Researcher: An aspartate on one strand of the Pseudomonas fimbrial protein meets all three binding loops of our starting nanobody.

The target is: MKALLCTALILVSAYSHGQEITIDEVSAPRTIRLVNHDSAASYFRVKFADLPRTLSAAPMKLEQLSWNATRYPYANVTEQLEVCYYPYGEGRGQVKICDDALPGAAGTSSKFNSLRFGHESTVQIIHKIQGDRQTISPAGNDMISLRIAYQ

The nanobody starts as: QVQLQESGGGLVQAGGSLRLSCAASGTTSSIKAMGWYRQAPGKERELVAGIGIVGNAKYADSVKGRFTISRDNAKNTVYLQMNSLKPEDTAVYYCAVFRRSGTYDESNVDYWGQGTQVTVSS

Co-folded model of the target and the binder:
Amino acid sequence: MKALLCTALILVSAYSHGQEITIDEVSAPRTIRLVNHDSAASYFRVKFADLPRTLSAAPMKLEQLSWNATRYPYANVTEQLEVCYYPYGEGRGQVKICDDALPGAAGTSSKFNSLRFGHESTVQIIHKIQGDRQTISPAGNDMISLRIAYQ
Amino acid sequence: QVQLQESGGGLVQAGGSLRLSCAASGTTSSIKAMGWYRQAPGKERELVAGIGIVGNAKYADSVKGRFTISRDNAKNTVYLQMNSLKPEDTAVYYCAVFRRSGTYDESNVDYWGQGTQVTVSS
Repeated sequence: MKALLCTALILVSAYSHGQEITIDEVSAPRTIRLVNHDSAASYFRVKFADLPRTLSAAPMKLEQLSWNATRYPYANVTEQLEVCYYPYGEGRGQVKICDDALPGAAGTSSKFNSLRFGHESTVQIIHKIQGDRQTISPAGNDMISLRIAYQ
Repeated sequence: QVQLQESGGGLVQAGGSLRLSCAASGTTSSIKAMGWYRQAPGKERELVAGIGIVGNAKYADSVKGRFTISRDNAKNTVYLQMNSLKPEDTAVYYCAVFRRSGTYDESNVDYWGQGTQVTVSS
């Protein structure tokens, strides 16, 4: 009577957990030579060459966009802020998602959650200015933080 | 090109509190994220907390609810408020600076502090 060797091979699979990176960027909008109305933007274009080399090339999603915006602190100026995301980058016919925001304040918006993130993806902070003829400069920098999920 | 000055370590009884500070100097305009790591004797160095330029924080599970990271961008200084300290928190705590985006993986750290000892007695 037999030696039955039951090899119960229990493969405990490590079930995948999403990995995250955080991308922090700083830019300043330009000085404006205001006549009646104008706008200035900070652009945050993320290129894969600028990311840490340990980053996977797997498909990525923007889980959260957060910002801390500057302002143009001048009398006789009305300022409005808009934050826009371009999942496929700027270009003719490309998708653009925007939300209103407060100048000189931190913020976030769920409108950008789980959107595609990849090469040429761009964040834009737009300062829309109205006021009398004058030269105005921002008080500081626009800052963003992107939380990116990948597998 | 970035120098880190840590302070605030020491000896404290269990249940006590400490506040660590790390001031960065030099080419500080290149700093993006900042954080704290710790290493107990015979253990691997581990992330305690990290903070991005807009104040977005991340914590190790073992310290959530007890530790708070914050930063002052004007002073290029990161803080770690440590409350409800336990003997298991005893370690050398290191300030870390990241100049590039990425994970808080130790291999992505660009600059390290010299470390400050935190000792929590029973």

How should I read the results?

Modeller: All structures and changes in binding here are computer predictions, with no laboratory measurement behind them. Numbering runs sequentially along each chain, not by an antibody scheme, and your aspartate is the target's Asp24. Each step is compared with the parent, the best design so far.

Researcher: The first step changes the nanobody's Gly102 to Trp, in CDR3. What happens?

Modeller: The predicted effect is negative. Glycine makes a backbone-to-backbone hydrogen bond with target Thr22, whereas the mutant cannot be placed reliably. The indole may be too bulky here.

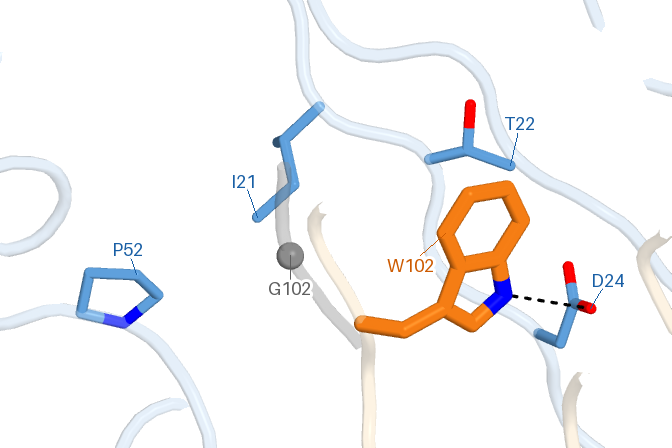
Gly102 to Trp, with the old residue gray, the new one orange, and target Ile21, Thr22, Asp24 and Pro52 blue. Here and below, any dashes link polar atoms that lie close in one sampled model; a bond that most other predictions lack is treated as absent in the text.

Researcher: What about Ile53 to Thr in CDR2, with Ser101 to Arg in CDR3?

Modeller: Predicted affinity is lower. In the parent, Ile53 rests against target Asp24, Val26 and Met143, while Ser101 touches Ile23 and hydrogen-bonds to the Asp24 backbone. No dependable complex emerges for the mutant, and neither mutation can be blamed alone.

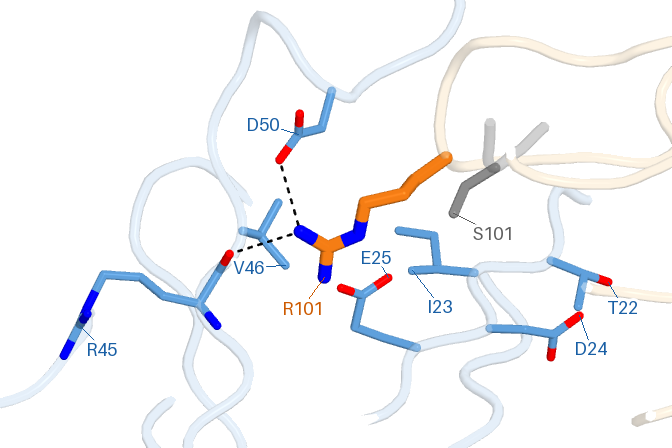
Ser101 to Arg, near target Ile23, Asp24, Glu25 and Asp50.

Researcher: And Ile53 to Val with Gly102 to Phe?

Modeller: That pair is predicted to boost binding, and both carry forward. Val53 keeps isoleucine's partners and adds a hydrogen bond from its backbone to target Asp24. Phe102 retains the Thr22 bond, while Ser101 leaves target Ile23. This step cannot tell us which mutation matters.

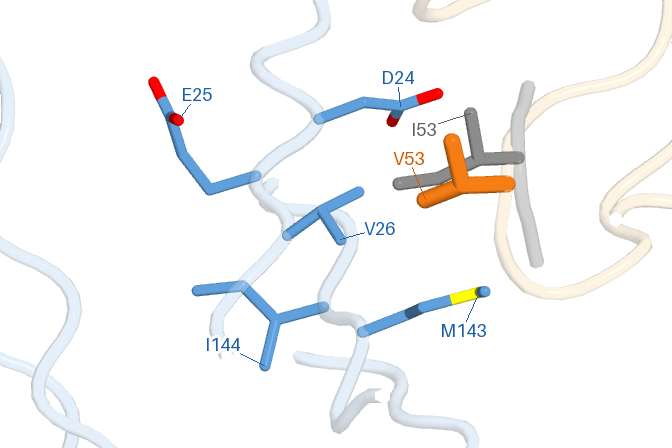
Ile53 to Val, beside target Asp24, Val26 and Met143.

Researcher: In CDR1, what does Lys32 to Arg do?

Modeller: It is expected to enhance affinity greatly, and joins the parent. Lysine already lies against target Asp24 and forms a salt bridge with Glu25. Arginine keeps both contacts and also packs against Glu25 and Val26, plausibly because its flat guanidinium offers more surface. The nanobody's Arg100 gains a backbone bond with Asp24, plus packing and a salt bridge with Glu25, so two arginines now engage this acidic patch.

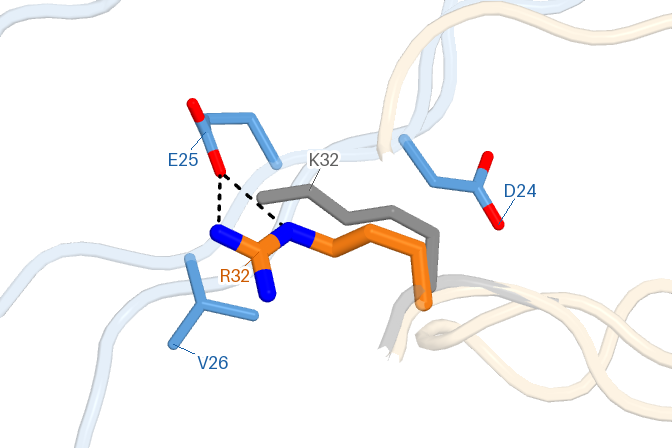
Lys32 to Arg, with target Asp24, Glu25 and Val26.

Researcher: How does Ser101 to Asn fare?

Modeller: It is predicted to be harmful. In this parent, serine sits against target Asp50 and hydrogen-bonds to its backbone. Asparagine trades that for contact with Ile23, probably a poor partner for a polar amide.

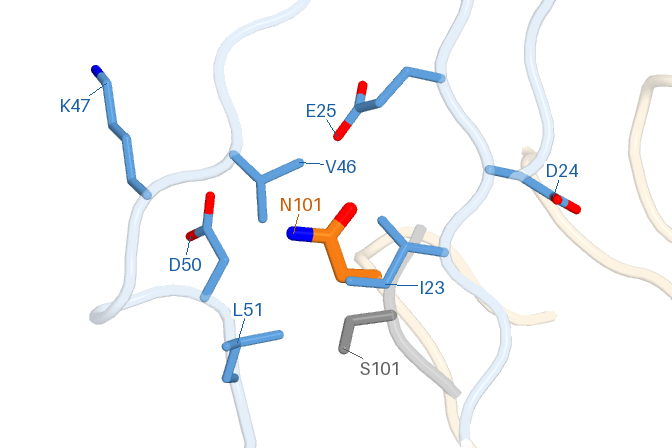
Ser101 to Asn, near target Ile23, Asp24 and Asp50.

Researcher: What follows from Arg32 to Pro, with Thr103 to Ile in CDR3?

Modeller: Predicted affinity is far lower. The parent's Arg32 engages target Asp24, Glu25 and Val26, and Thr103 touches Ile21, but the mutant's placement is uncertain. Proline cannot form the salt bridge and constrains the backbone, a likely cost, though Ile103 may contribute.

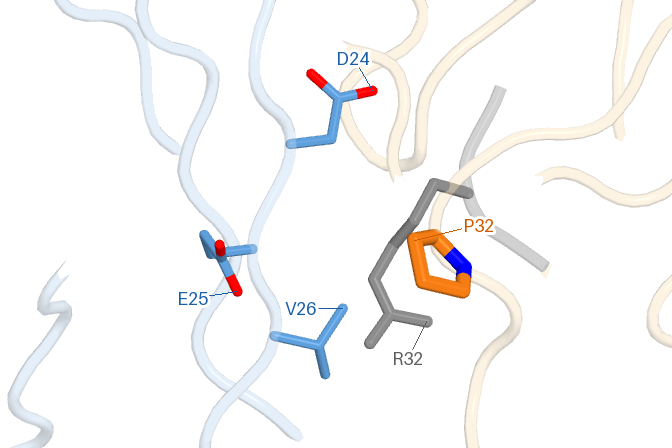
Arg32 to Pro, beside target Asp24, Glu25 and Val26.

Researcher: Suppose we change Phe102 to Gly?

Modeller: That is expected to reduce affinity. Phenylalanine by now packs against target Thr22 and Asp24, and glycine keeps only the Thr22 backbone bond. The nanobody's Arg100 gains a hydrogen bond to the target's Ala49 backbone but loses its Asp24 and Glu25 contacts, suggesting that the ring steadies the loop.

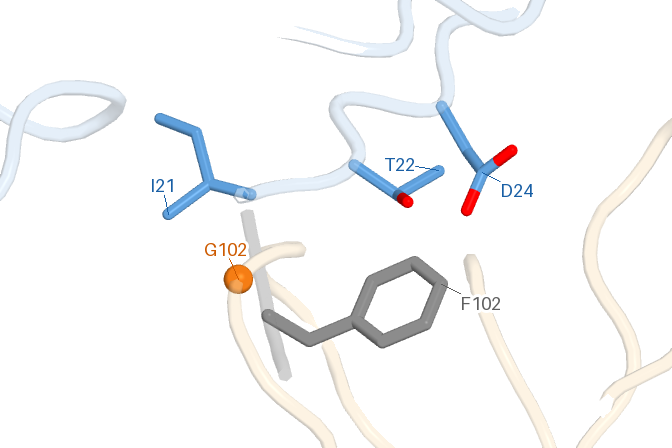
Phe102 to Gly, with target Ile21, Thr22 and Asp24.

Researcher: And Ser101 to Val?

Modeller: The predicted effect is positive, so valine enters the parent. It gives up serine's hydrogen bond but stays against target Asp50 and also reaches Pro52. A branched, nonpolar side chain seems to suit the proline ring.

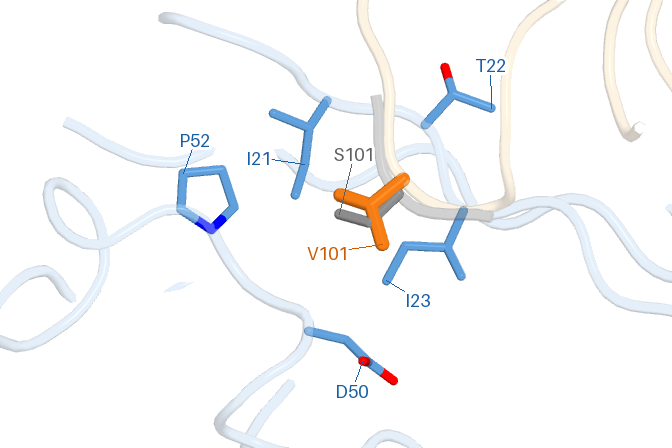
Ser101 to Val, near target Ile23, Asp50 and Pro52.

Researcher: With Val101 present, what does Phe102 to Gly do?

Modeller: It is predicted to diminish binding sharply. The backbone bond survives, but packing on target Thr22 and Asp24 disappears, as does Arg100's hold on Asp24 and Glu25. A hydrogen bond gained between the nanobody's Asn56 and target Ser145 apparently cannot compensate.

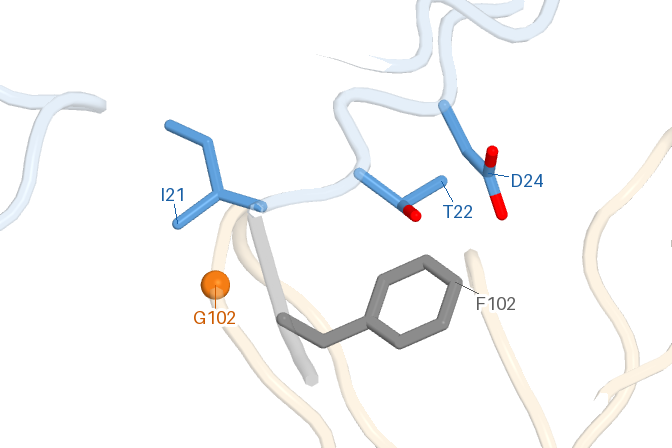
Phe102 to Gly, beside target Ile21, Thr22 and Asp24.

Researcher: What about Phe102 to Leu?

Modeller: Predicted affinity is much lower. Leucine keeps the backbone bond but leans on target Pro52 instead of Thr22 and Asp24. Arg100 loses the same contacts, and Asn56 again bonds to Ser145. Hydrophobicity alone seems insufficient, so the flat ring's shape may matter.

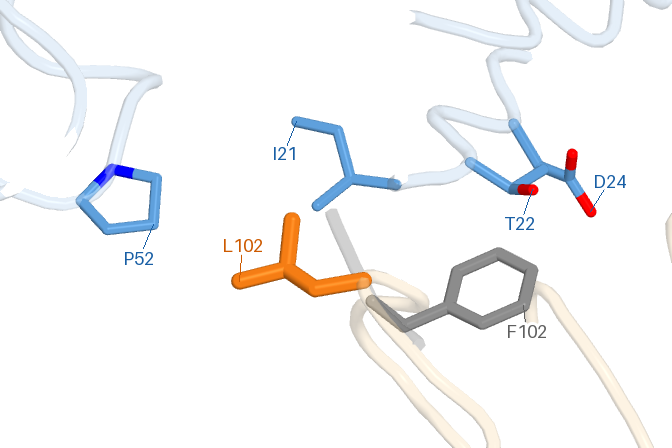
Phe102 to Leu, with target Thr22, Asp24 and Pro52.

Researcher: Elsewhere in CDR3, how does Phe98 to Arg turn out?

Modeller: The predicted effect is strongly negative. Neither residue touches the target consistently, so direct contacts do not explain it. However, Arg32 loses a hydrogen bond to the target's Asp24 backbone and Phe102 loses its packing, although Asn56 gains the Ser145 bond. Phe98 may support the loops from within the nanobody.

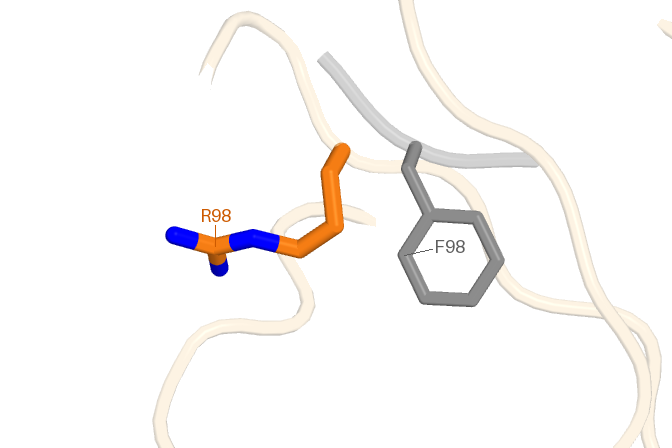
Phe98 to Arg, with no target residue near enough to draw.

Researcher: And Asn56 to Ile, in CDR2?

Modeller: It is predicted to be harmless but no improvement, so the parent stays. Asparagine only grazes target Ser145, and isoleucine just brushes Ser66, as might be expected of a peripheral position.

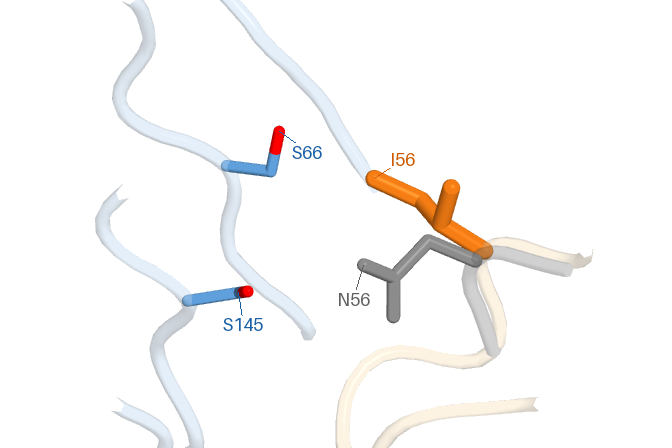
Asn56 to Ile, with target Ser66 and Ser145.

Researcher: What happens with Val101 to Asn and Phe102 to Gly together?

Modeller: They are expected to reduce affinity. Asn101 touches target Ile23 and Asp50 and hydrogen-bonds to Glu25, Asp50 and the Asp24 backbone, while Asn56 bonds to Ser145. Yet valine's Pro52 contact and the ring's packing vanish. Arg32 also leaves Val26, and Arg100 loses its Asp24 bond and Glu25 packing. The added hydrogen bonds seem not to repay those losses.

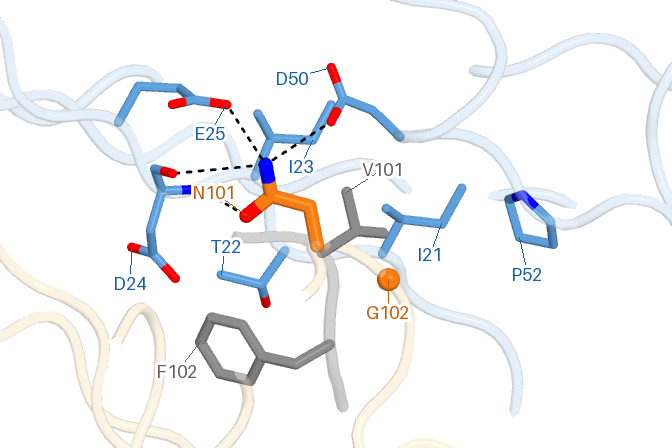
Val101 to Asn and Phe102 to Gly, among target Thr22, Ile23, Asp24, Glu25, Asp50 and Pro52.

Researcher: How about Val53 to Ile?

Modeller: Predicted affinity is essentially unchanged, and valine remains. Both make the same contacts with target Asp24, Val26 and Met143, though Arg32 slips off Val26. This suggests that Phe102 accounts for the earlier paired gain.

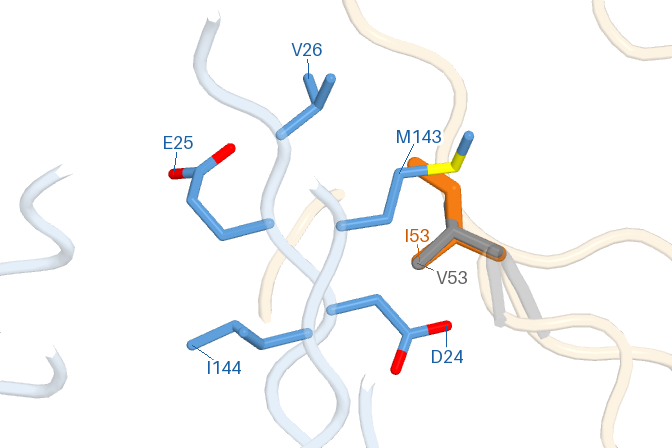
Val53 to Ile, beside target Asp24, Val26 and Met143.

Researcher: And Phe98 to Arg with Val101 to Asn?

Modeller: The combination is predicted to be very harmful. Position 98 still has no steady target contact, and Asn101 exchanges target Asp50 and Pro52 for Ile23. Arg32 and Arg100 lose their bonds to the Asp24 backbone, and Arg100 its Glu25 packing, while Asn56 gains the Ser145 bond. Arg98 alone already carries a large predicted cost, so asparagine's share is unclear.

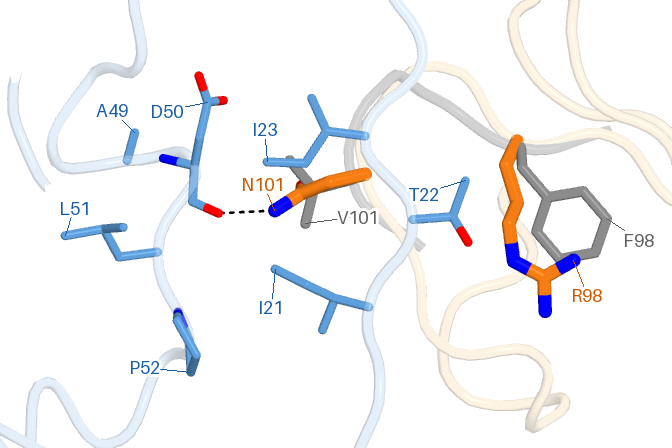
Val101 to Asn and Phe98 to Arg, with target Ile23, Asp50 and Pro52.

Researcher: Which design comes out best overall?

Modeller: The one carrying Lys32 to Arg, Ile53 to Val, Ser101 to Val and Gly102 to Phe. Its interface is modelled with confidence, and its predicted affinity is far higher than the starting design's.

Its sequence is: QVQLQESGGGLVQAGGSLRLSCAASGTTSSIRAMGWYRQAPGKERELVAGIGVVGNAKYADSVKGRFTISRDNAKNTVYLQMNSLKPEDTAVYYCAVFRRVFTYDESNVDYWGQGTQVTVSS

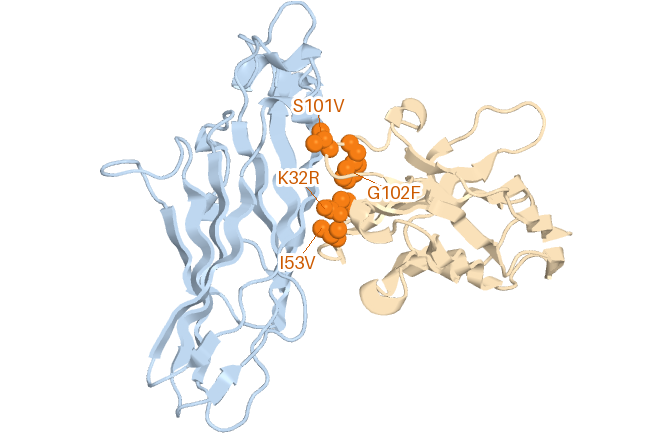
The whole final complex, with the target pale blue, the nanobody pale orange, and side chains that differ from the start as orange spheres.

Researcher: So what does this target want from a binder?

Modeller: The predictions favor arginines at nanobody positions 32 and 100, both pairing with target Glu25 and bonding to the Asp24 backbone, with Arg100 also pairing with Asp50. They favor a small hydrophobic residue at 101, against target Asp50 and Pro52, and phenylalanine at 102, lying over Thr22 and Asp24 while its backbone bonds to the strand. Either valine or isoleucine suits 53. Val54 covers target Ser66 to Asn68 and Met143 to Ser145, and Thr103 touches Ile21, but no step isolates these two or Arg100.

The predictions argue against glycine or leucine at 102, asparagine at 101 and arginine at 98. Tryptophan at 102 and proline at 32 look unfavorable too, on less certain evidence. Above all, they discourage gaining hydrogen bonds at the expense of the packing and arginine contacts around Asp24.